The target was the tail assembly chaperone from unclassified Candidatus Kentron, possibly a single domain of it.

Target sequence: MGFILSDKDKIVKRTVVVNVPVDGDATVRQEFTASFRVLPDDQLEELMDRGEEAFLKGILVGWEGIDDDDGNPVSPSPEAITRMSGIIYVRTAIYRAYWQMMAGDDPMQEAIVKNSPPPLKKWQEKRRDRKGKTK

Starting minibinder: SEEKEKLLRFLKFQLKIIRFMIRDGEKDYEKALEEGDEILEAFIEDELEELREMEAALEERIKEVREEQ

In silico complex, binder last:
Amino acid sequence: MGFILSDKDKIVKRTVVVNVPVDGDATVRQEFTASFRVLPDDQLEELMDRGEEAFLKGILVGWEGIDDDDGNPVSPSPEAITRMSGIIYVRTAIYRAYWQMMAGDDPMQEAIVKNSPPPLKKWQEKRRDRKGKTK
Amino acid sequence: SEEKEKLLRFLKFQLKIIRFMIRDGEKDYEKALEEGDEILEAFIEDELEELREMEAALEERIKEVREEQ
Repeated sequence: MGFILSDKDKIVKRTVVVNVPVDGDATVRQEFTASFRVLPDDQLEELMDRGEEAFLKGILVGWEGIDDDDGNPVSPSPEAITRMSGIIYVRTAIYRAYWQMMAGDDPMQEAIVKNSPPPLKKWQEKRRDRKGKTK
Repeated sequence: SEEKEKLLRFLKFQLKIIRFMIRDGEKDYEKALEEGDEILEAFIEDELEELREMEAALEERIKEVREEQ
């Protein structure tokens, strides 16, 4: 079957991995499922020009698996997106998941986003050397 | 070639996304500093370093593609 070009909004479900920072220079891995609207490049550029809140509202159709502090599910809503847009580690997680979706099966782009090549490892090792220099 | 130009357009758009994320993170870094949130400061600093490395890798990849025969 050949490729089908469609004018309809394409909705794709992706796991969003949230690395929540905690004490001790560590993160706690959390996850939820996002329903993303796949947008053409020109629409994404327009959203980026308007800022992070507009970008998230443009790409997020809904989600499952987000709870509030009391353990109650947070339903998809513009207000919830506005709240999430104010939290960098949530926003970064959503950006990365969307970027990975757009990169598709390209190993180079996926490696840059998910498991950065040696430059990222070198950066993290360099930072630890500065902090833990006791040798 | 059309494949080269398509690849360049894709890479340039990816670079635009990374730069958007950097600008976004820089704003939150300043806020974390103002609020004294040291845990968030460290998180954002690490994220920005990673993003800047990704930016440089994309810039280098674009240069390589442009110079290919």

All structures and changes in binding described here were predicted by computation, not measured.

## Mutant 1: D46N

With D46N, predicted affinity was similar to that of the parent, the best design so far and here the starting sequence. D46, on binder helix 2, had no steady target contact, and the neutral asparagine only brushed target K126 and R127. Binder K16 also stopped packing against target M48, at no evident cost. The swap was not kept.

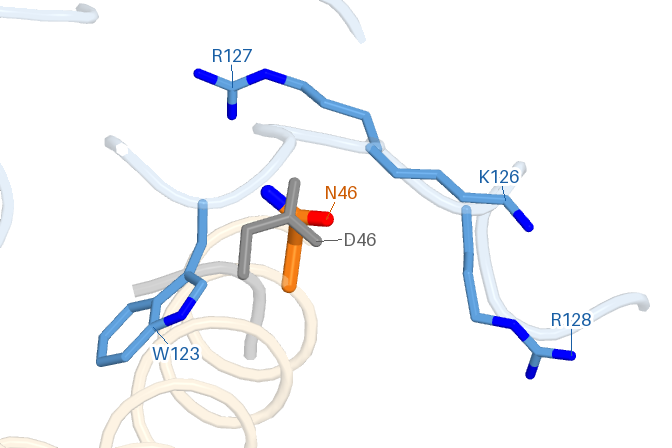
D46N, with the old side chain in gray, the new one in orange and target W123, K126, R127 and R128 in blue. Throughout, dashed lines are the polar contacts of just the one model drawn; the text follows the consensus of the predictions, so the two can differ.

## Mutant 2: I17V, K27L, D46S

Together, I17V, K27L and D46S brought a computed loss in affinity and were dropped. On helix 1, I17 had touched target M48, W99 and M102, whereas valine, one carbon smaller, reached only M48. K27L removed a salt bridge to target E52, position 46 remained without a steady partner, and the binder shifted. Either the thinner packing or the missing charge pair could have been responsible.

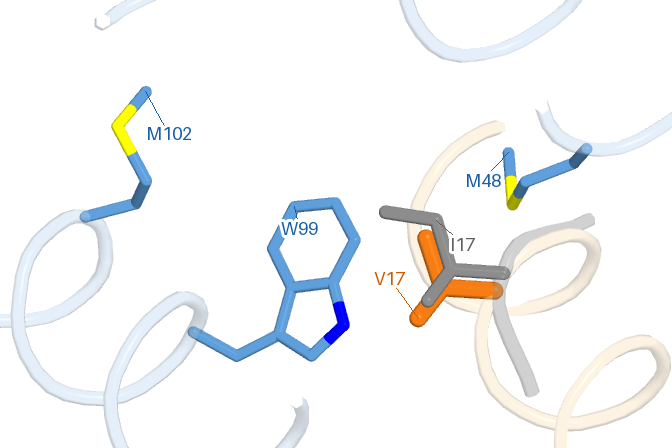
I17V beside target M48, W99 and M102.

## Mutant 3: E49Q

On this prediction, E49Q left binding about the same. E49, on helix 2, had only grazed target R127, and glutamine made no lasting contact. Opposite charges that meet loosely in water often contribute little, which may be why this one was dispensable. The parent stayed.

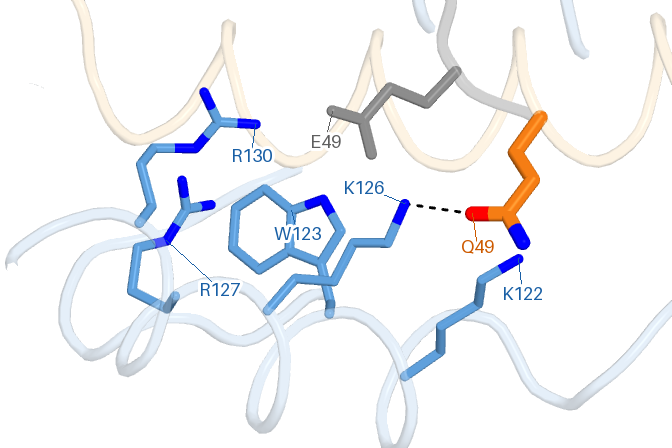
E49Q with target K122, W123, K126, R127 and R130.

## Mutant 4: K27E, E50K, E53P, L58K

The modelled interface with K27E, E50K, E53P and L58K was far worse than the parent's. Reversing charges broke the salt bridges from K27 to target E52 and from E50 to target R96, leaving like charges in their place. Position 50 also lost target W123, position 53 lost target P119, and position 58 had no steady contact either way.

The binder moved, and its Q14 and D24 lost hydrogen bonds to target W99 and Y95, respectively. Proline, which cannot donate a backbone hydrogen bond, may also have disturbed helix 2. None of these swaps was kept.

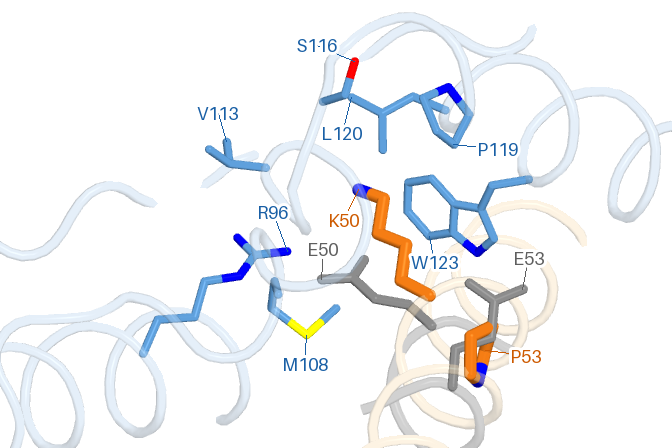
E50K and E53P with target residues including R96, P119 and W123.

## Mutant 5: K16R, E45I, E49D

Predicted binding moved in neither direction with K16R, E45I and E49D, so the parent remained. On helix 1, arginine preserved the packing against target M48 and traded a salt bridge with target E45 for one with target D49, plausibly an even exchange. On helix 2, I45 gained a faint contact with target R130, while position 49 lost its faint contact with target R127.

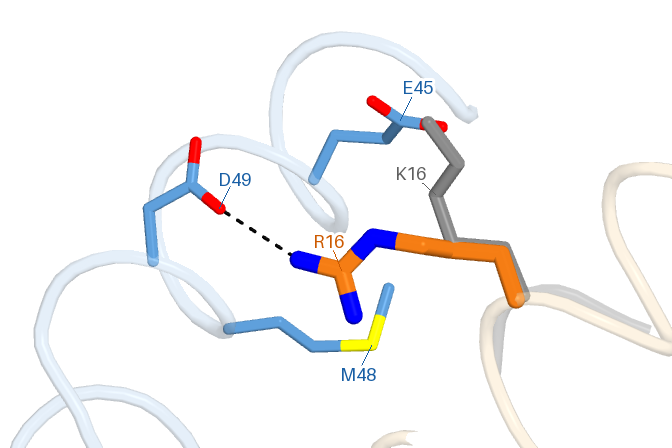
K16R beside target E45, M48 and D49.

## Mutant 6: K16R, F20N, E49K, E53M

K16R, F20N, E49K and E53M yielded a binder expected to grip far less firmly, and it was discarded. It could not be placed reliably, so its new contacts were unknown. In the parent, F20 on helix 1 lay against target M48, G51, F55 and Y95. Small, polar asparagine would suit that hydrophobic patch poorly, making F20N the main suspect, although the other swaps may have contributed.

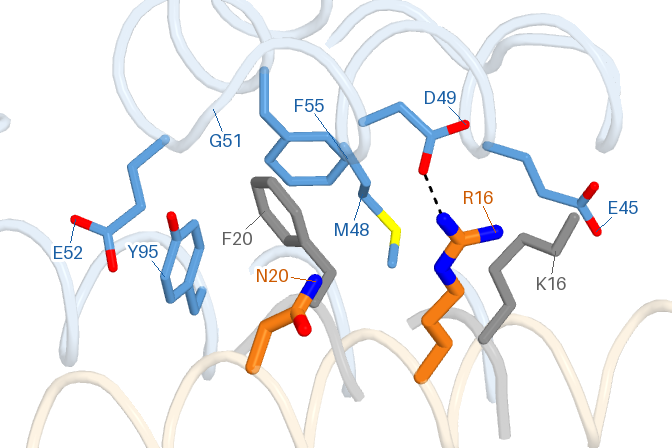
K16R and F20N with target residues including E45, M48, F55 and Y95.

## Mutant 7: F10Y, F13Y, E53R

With F10Y, F13Y and E53R, predicted affinity was lower than the parent's. On helix 1, position 10 left target Q109 and hydrogen-bonded to the backbone of target M102 and A103. Position 13 lost target E45 and M48 but gained hydrogen bonds to target Y98 and the L39 backbone. R53 kept target P119 and added S116 and P118.

The binder shifted, gaining some packing but losing contacts that included Q14's hydrogen bond to target W99. Hydroxyl groups must shed water to bond at an interface, so the new bonds may not have repaid the rearrangement. The swaps were dropped.

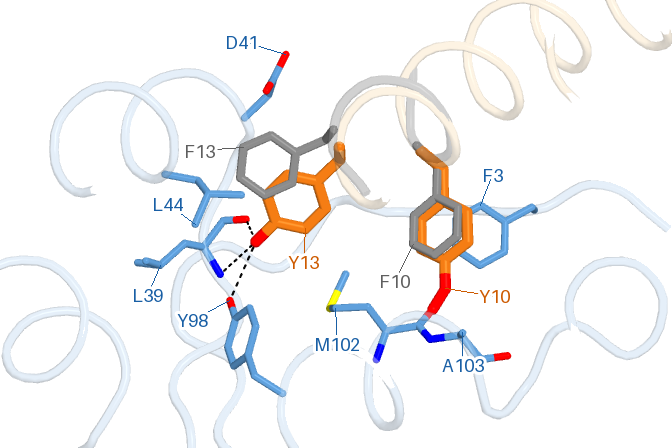
F13Y and F10Y, with the old binder laid onto the new pose, near target L39, D41, Y98, M102 and A103.

## Mutant 8: M21E, D24W, D28I, E49F

M21E, D24W, D28I and E49F brought a large computed loss in affinity, with no dependable bound structure. On the parent's helix 1, M21 and D24 had touched target Y95, and both D24 and D28 had paired with target R91. Removing both acids while putting a charge at a packing position probably spoiled this region, though no single swap could be blamed. The parent stood.

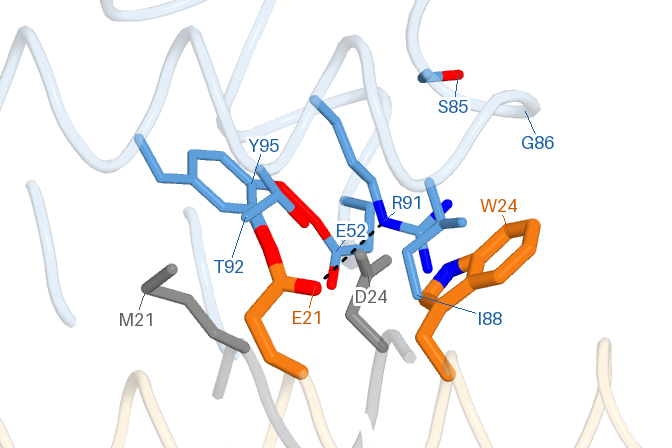
D24W and M21E with target residues including E52, I88, R91 and Y95.

## Mutant 9: D46S

On this prediction, D46S made essentially no difference to binding and was not adopted. Neither aspartate nor serine held a steady target contact from this helix 2 position. That suggested the loss in mutant 2 had come from I17V, K27L or both.

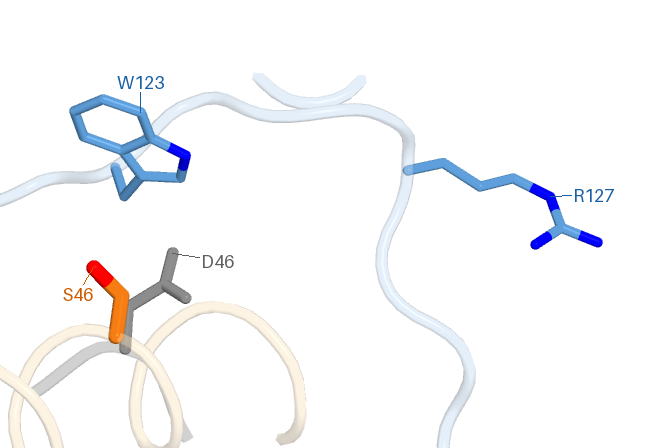
D46S with target W123 and R127.

## Mutant 10: F20M

The modelled interface with F20M was far worse than the parent's, and the binder's placement became uncertain. This lone swap isolated the importance of F20. Methionine is hydrophobic too, but it is flexible and has no ring. The patch formed by target M48, G51, F55 and Y95 therefore seemed to need a broad, rigid aromatic face. F20 stayed.

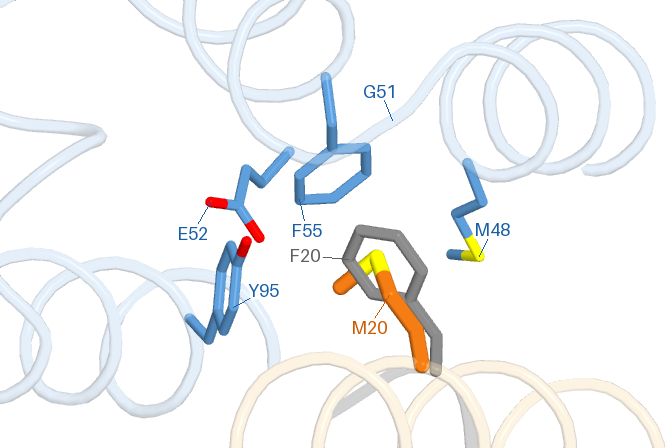
F20M beside target M48, G51, E52, F55 and Y95.

## Mutant 11: F13A, F43L, E45I, D46F

Predicted binding fell sharply with F13A, F43L, E45I and D46F, and the set was discarded. F13 had rested against target D41, L44, E45 and M48, and F43, on helix 2, against target P21, T27 and Y89. Binder positions 45 and 46 had lacked steady partners. Lost ring packing or new bulk at 46 might have mattered, but no trustworthy pose emerged to help separate the causes.

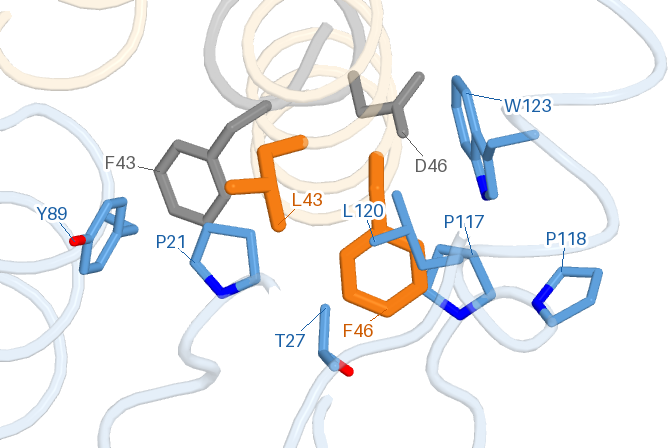
F43L and D46F with target residues including P21, T27, Y89 and W123.

## Mutant 12: I17V, F20L, A42G

I17V, F20L and A42G gave a binder expected to hold the target far more weakly, with no reliable placement. Like methionine, leucine probably could not replace the F20 ring against target F55 and Y95. Valine trimmed the neighboring side chain that had reached target W99. A42 had no steady contact, but glycine could have loosened helix 2. The parent was retained.

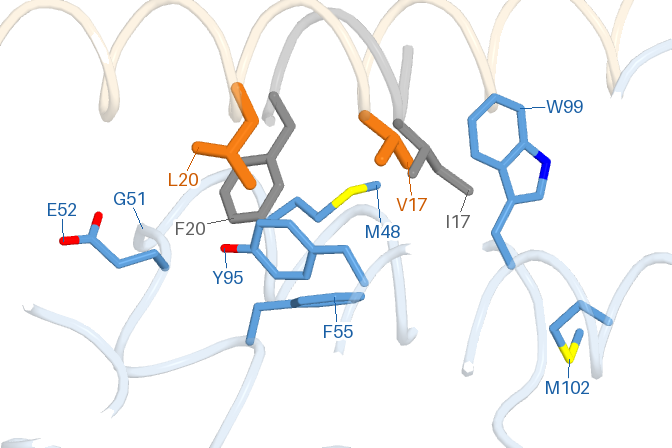
F20L and I17V with target residues including M48, F55, Y95 and W99.

## Mutant 13: Q14L, I18W, M54E

With Q14L, I18W and M54E, predicted affinity was far lower, and the swaps were dropped. All three original residues had touched target W99. L14 and W18 still did so from helix 1, but leucine could not make glutamine's side-chain hydrogen bond. On helix 2, E54 left W99 for a salt bridge with target R96, and the binder shifted. The new charge pair apparently did not compensate for disturbing the tryptophan's surroundings.

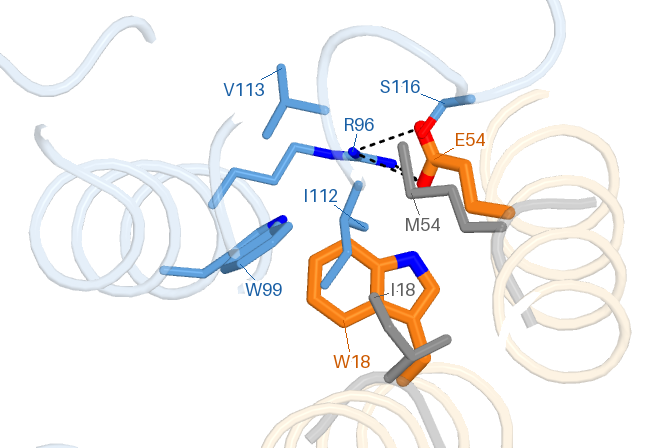
M54E and I18W with target residues including R96, W99 and I112.

## Mutant 14: F10M, I17L, A42N, E68L

F10M, I17L, A42N and E68L brought a computed gain in affinity, and this mutant became the parent. Where I17 had touched target M48, W99 and M102, L17 met F55 and W99. Leucine branches farther from the backbone, which may have suited these aromatic residues. Position 10 moved from target Q109 to D106, and N42 gained a hydrogen bond to target D25. Loop position 68 remained without a steady contact.

As the binder resettled, Q14's hydrogen bond switched from target W99 to Q109, R61 reached target I112, and K16 left target M48. No swap could be credited alone.

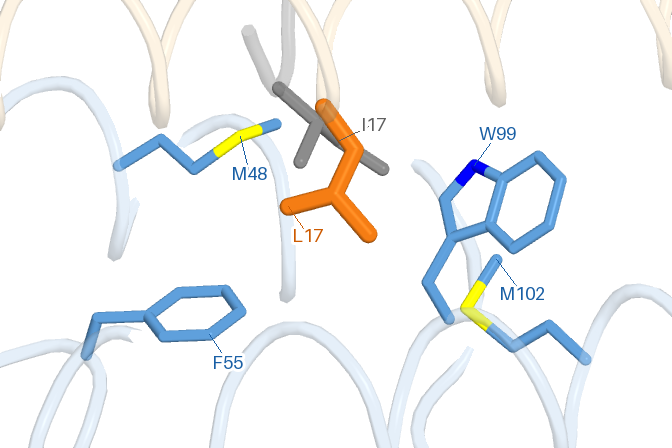
I17L beside target M48, F55, W99 and M102.

## Mutant 15: I18Q, F20A, M21E

On this prediction, I18Q, F20A and M21E made binding far weaker than the new parent's, and no credible pose remained. Alanine removed the F20 ring, while polar side chains replaced I18, against target W99, and M21, against target Y95 and R96. Helix 1 had probably lost too much of its hydrophobic face. Nothing was carried forward from this mutant.

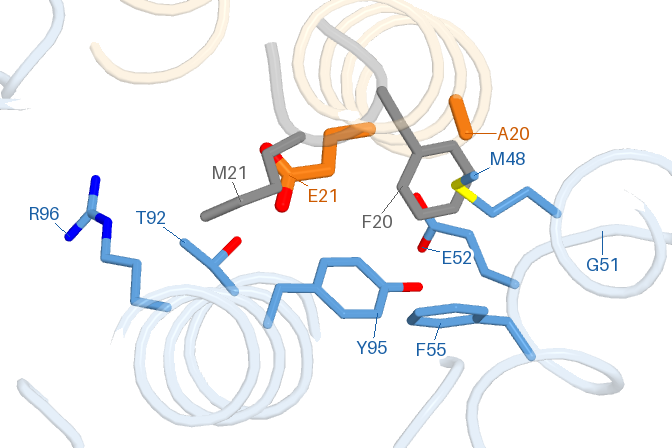
M21E and F20A with target residues including M48, F55, Y95 and R96.

## Mutant 16: F13A, I18L, R61K

The modelled interface with F13A, I18L and R61K was better than the parent's, and all three were kept. F13 had touched target D41, L44, E45, M48 and M102, but alanine retained only D41. L18 merely skimmed target W99, where I18 had packed, and K61 preserved arginine's contacts with target M108 and I112.

Binder Q14 gained a backbone hydrogen bond with target W99, but otherwise the contacts did little to explain the gain. F13A had also appeared in mutant 11, a reminder that a losing combination does not condemn every swap in it.

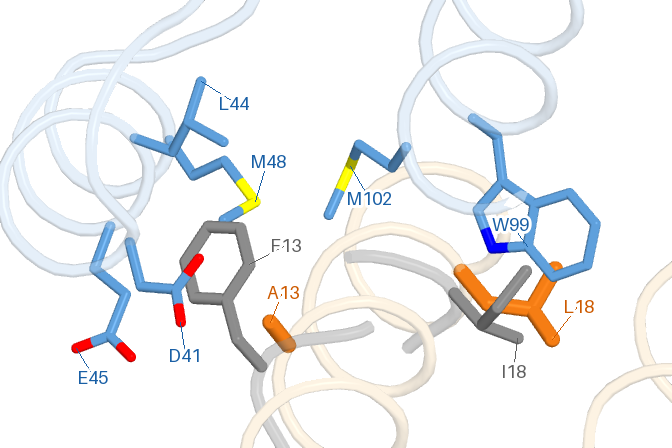
F13A and I18L with target residues including D41, M48, W99 and M102.

## Mutant 17: D24S

Predicted binding rose with D24S, which was kept. D24, on helix 1, had made a salt bridge to target R91 and a hydrogen bond to target Y95, but sat near the negative charge of target E52. Serine gave up those bonds and hydrogen-bonded to E52 instead. Turning repulsion into attraction apparently outweighed the losses. Nearby, binder F20 exchanged target G51 for E52, and M21 gained target W99.

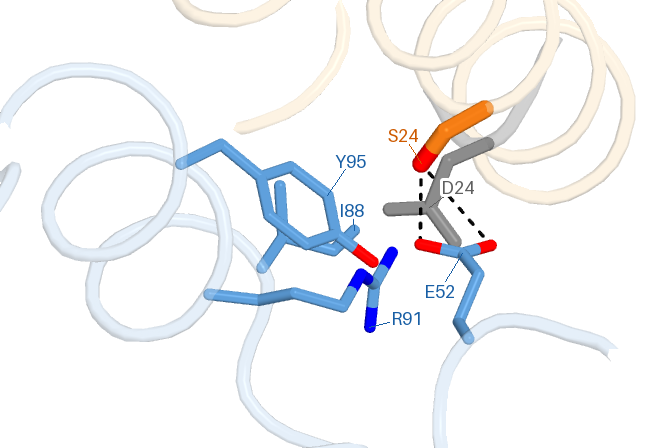
D24S beside target E52, I88, R91 and Y95.

## The final design and what the target wanted

Mutant 17 was the best design overall, with far better predicted binding than the start. It carried F10M, F13A, I17L, I18L, D24S, A42N, R61K and E68L.

Final sequence: SEEKEKLLRMLKAQLKLLRFMIRSGEKDYEKALEEGDEILENFIEDELEELREMEAALEEKIKEVRELQ

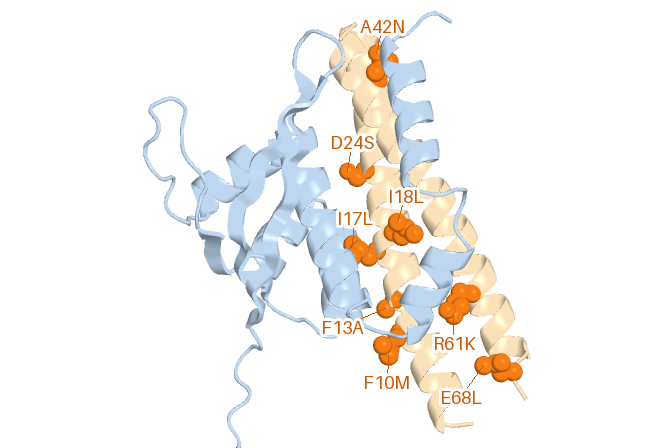
The final complex, with the target in pale blue, the binder in pale orange and side chains that differ from the start as orange spheres.

The predictions favored a hydrophobic face on helix 1 against target M48, F55, Y95 and W99. Phenylalanine at binder position 20 had the clearest support, flanked by leucine at 17 and methionine at 21. Around target W99, the favored design retained hydrogen-bonding Q14 and nonpolar M54. Beside target E52, a small, neutral hydrogen-bond donor at 24 was preferred to an acid.

Helix 2 supplied further modelled packing, with I39, L40, F43 and I44 covering target P21, I88 and Y89, and K61 meeting target M108 and I112. Salt bridges joined binder K16 to target E45, D28 to target R91, D46 to target R130, and E47 and E50 to target R96. Most of these were never tested singly, and position 46, like 49, had tolerated neutral swaps in the starting design.

Above all, the predictions argued against replacing the F20 ring, even with another hydrophobic side chain. Less directly, since the swaps came in groups, they disfavored valine at 17, acids at 21 or 54, reversed charges at 27 and 50, and proline within helix 2.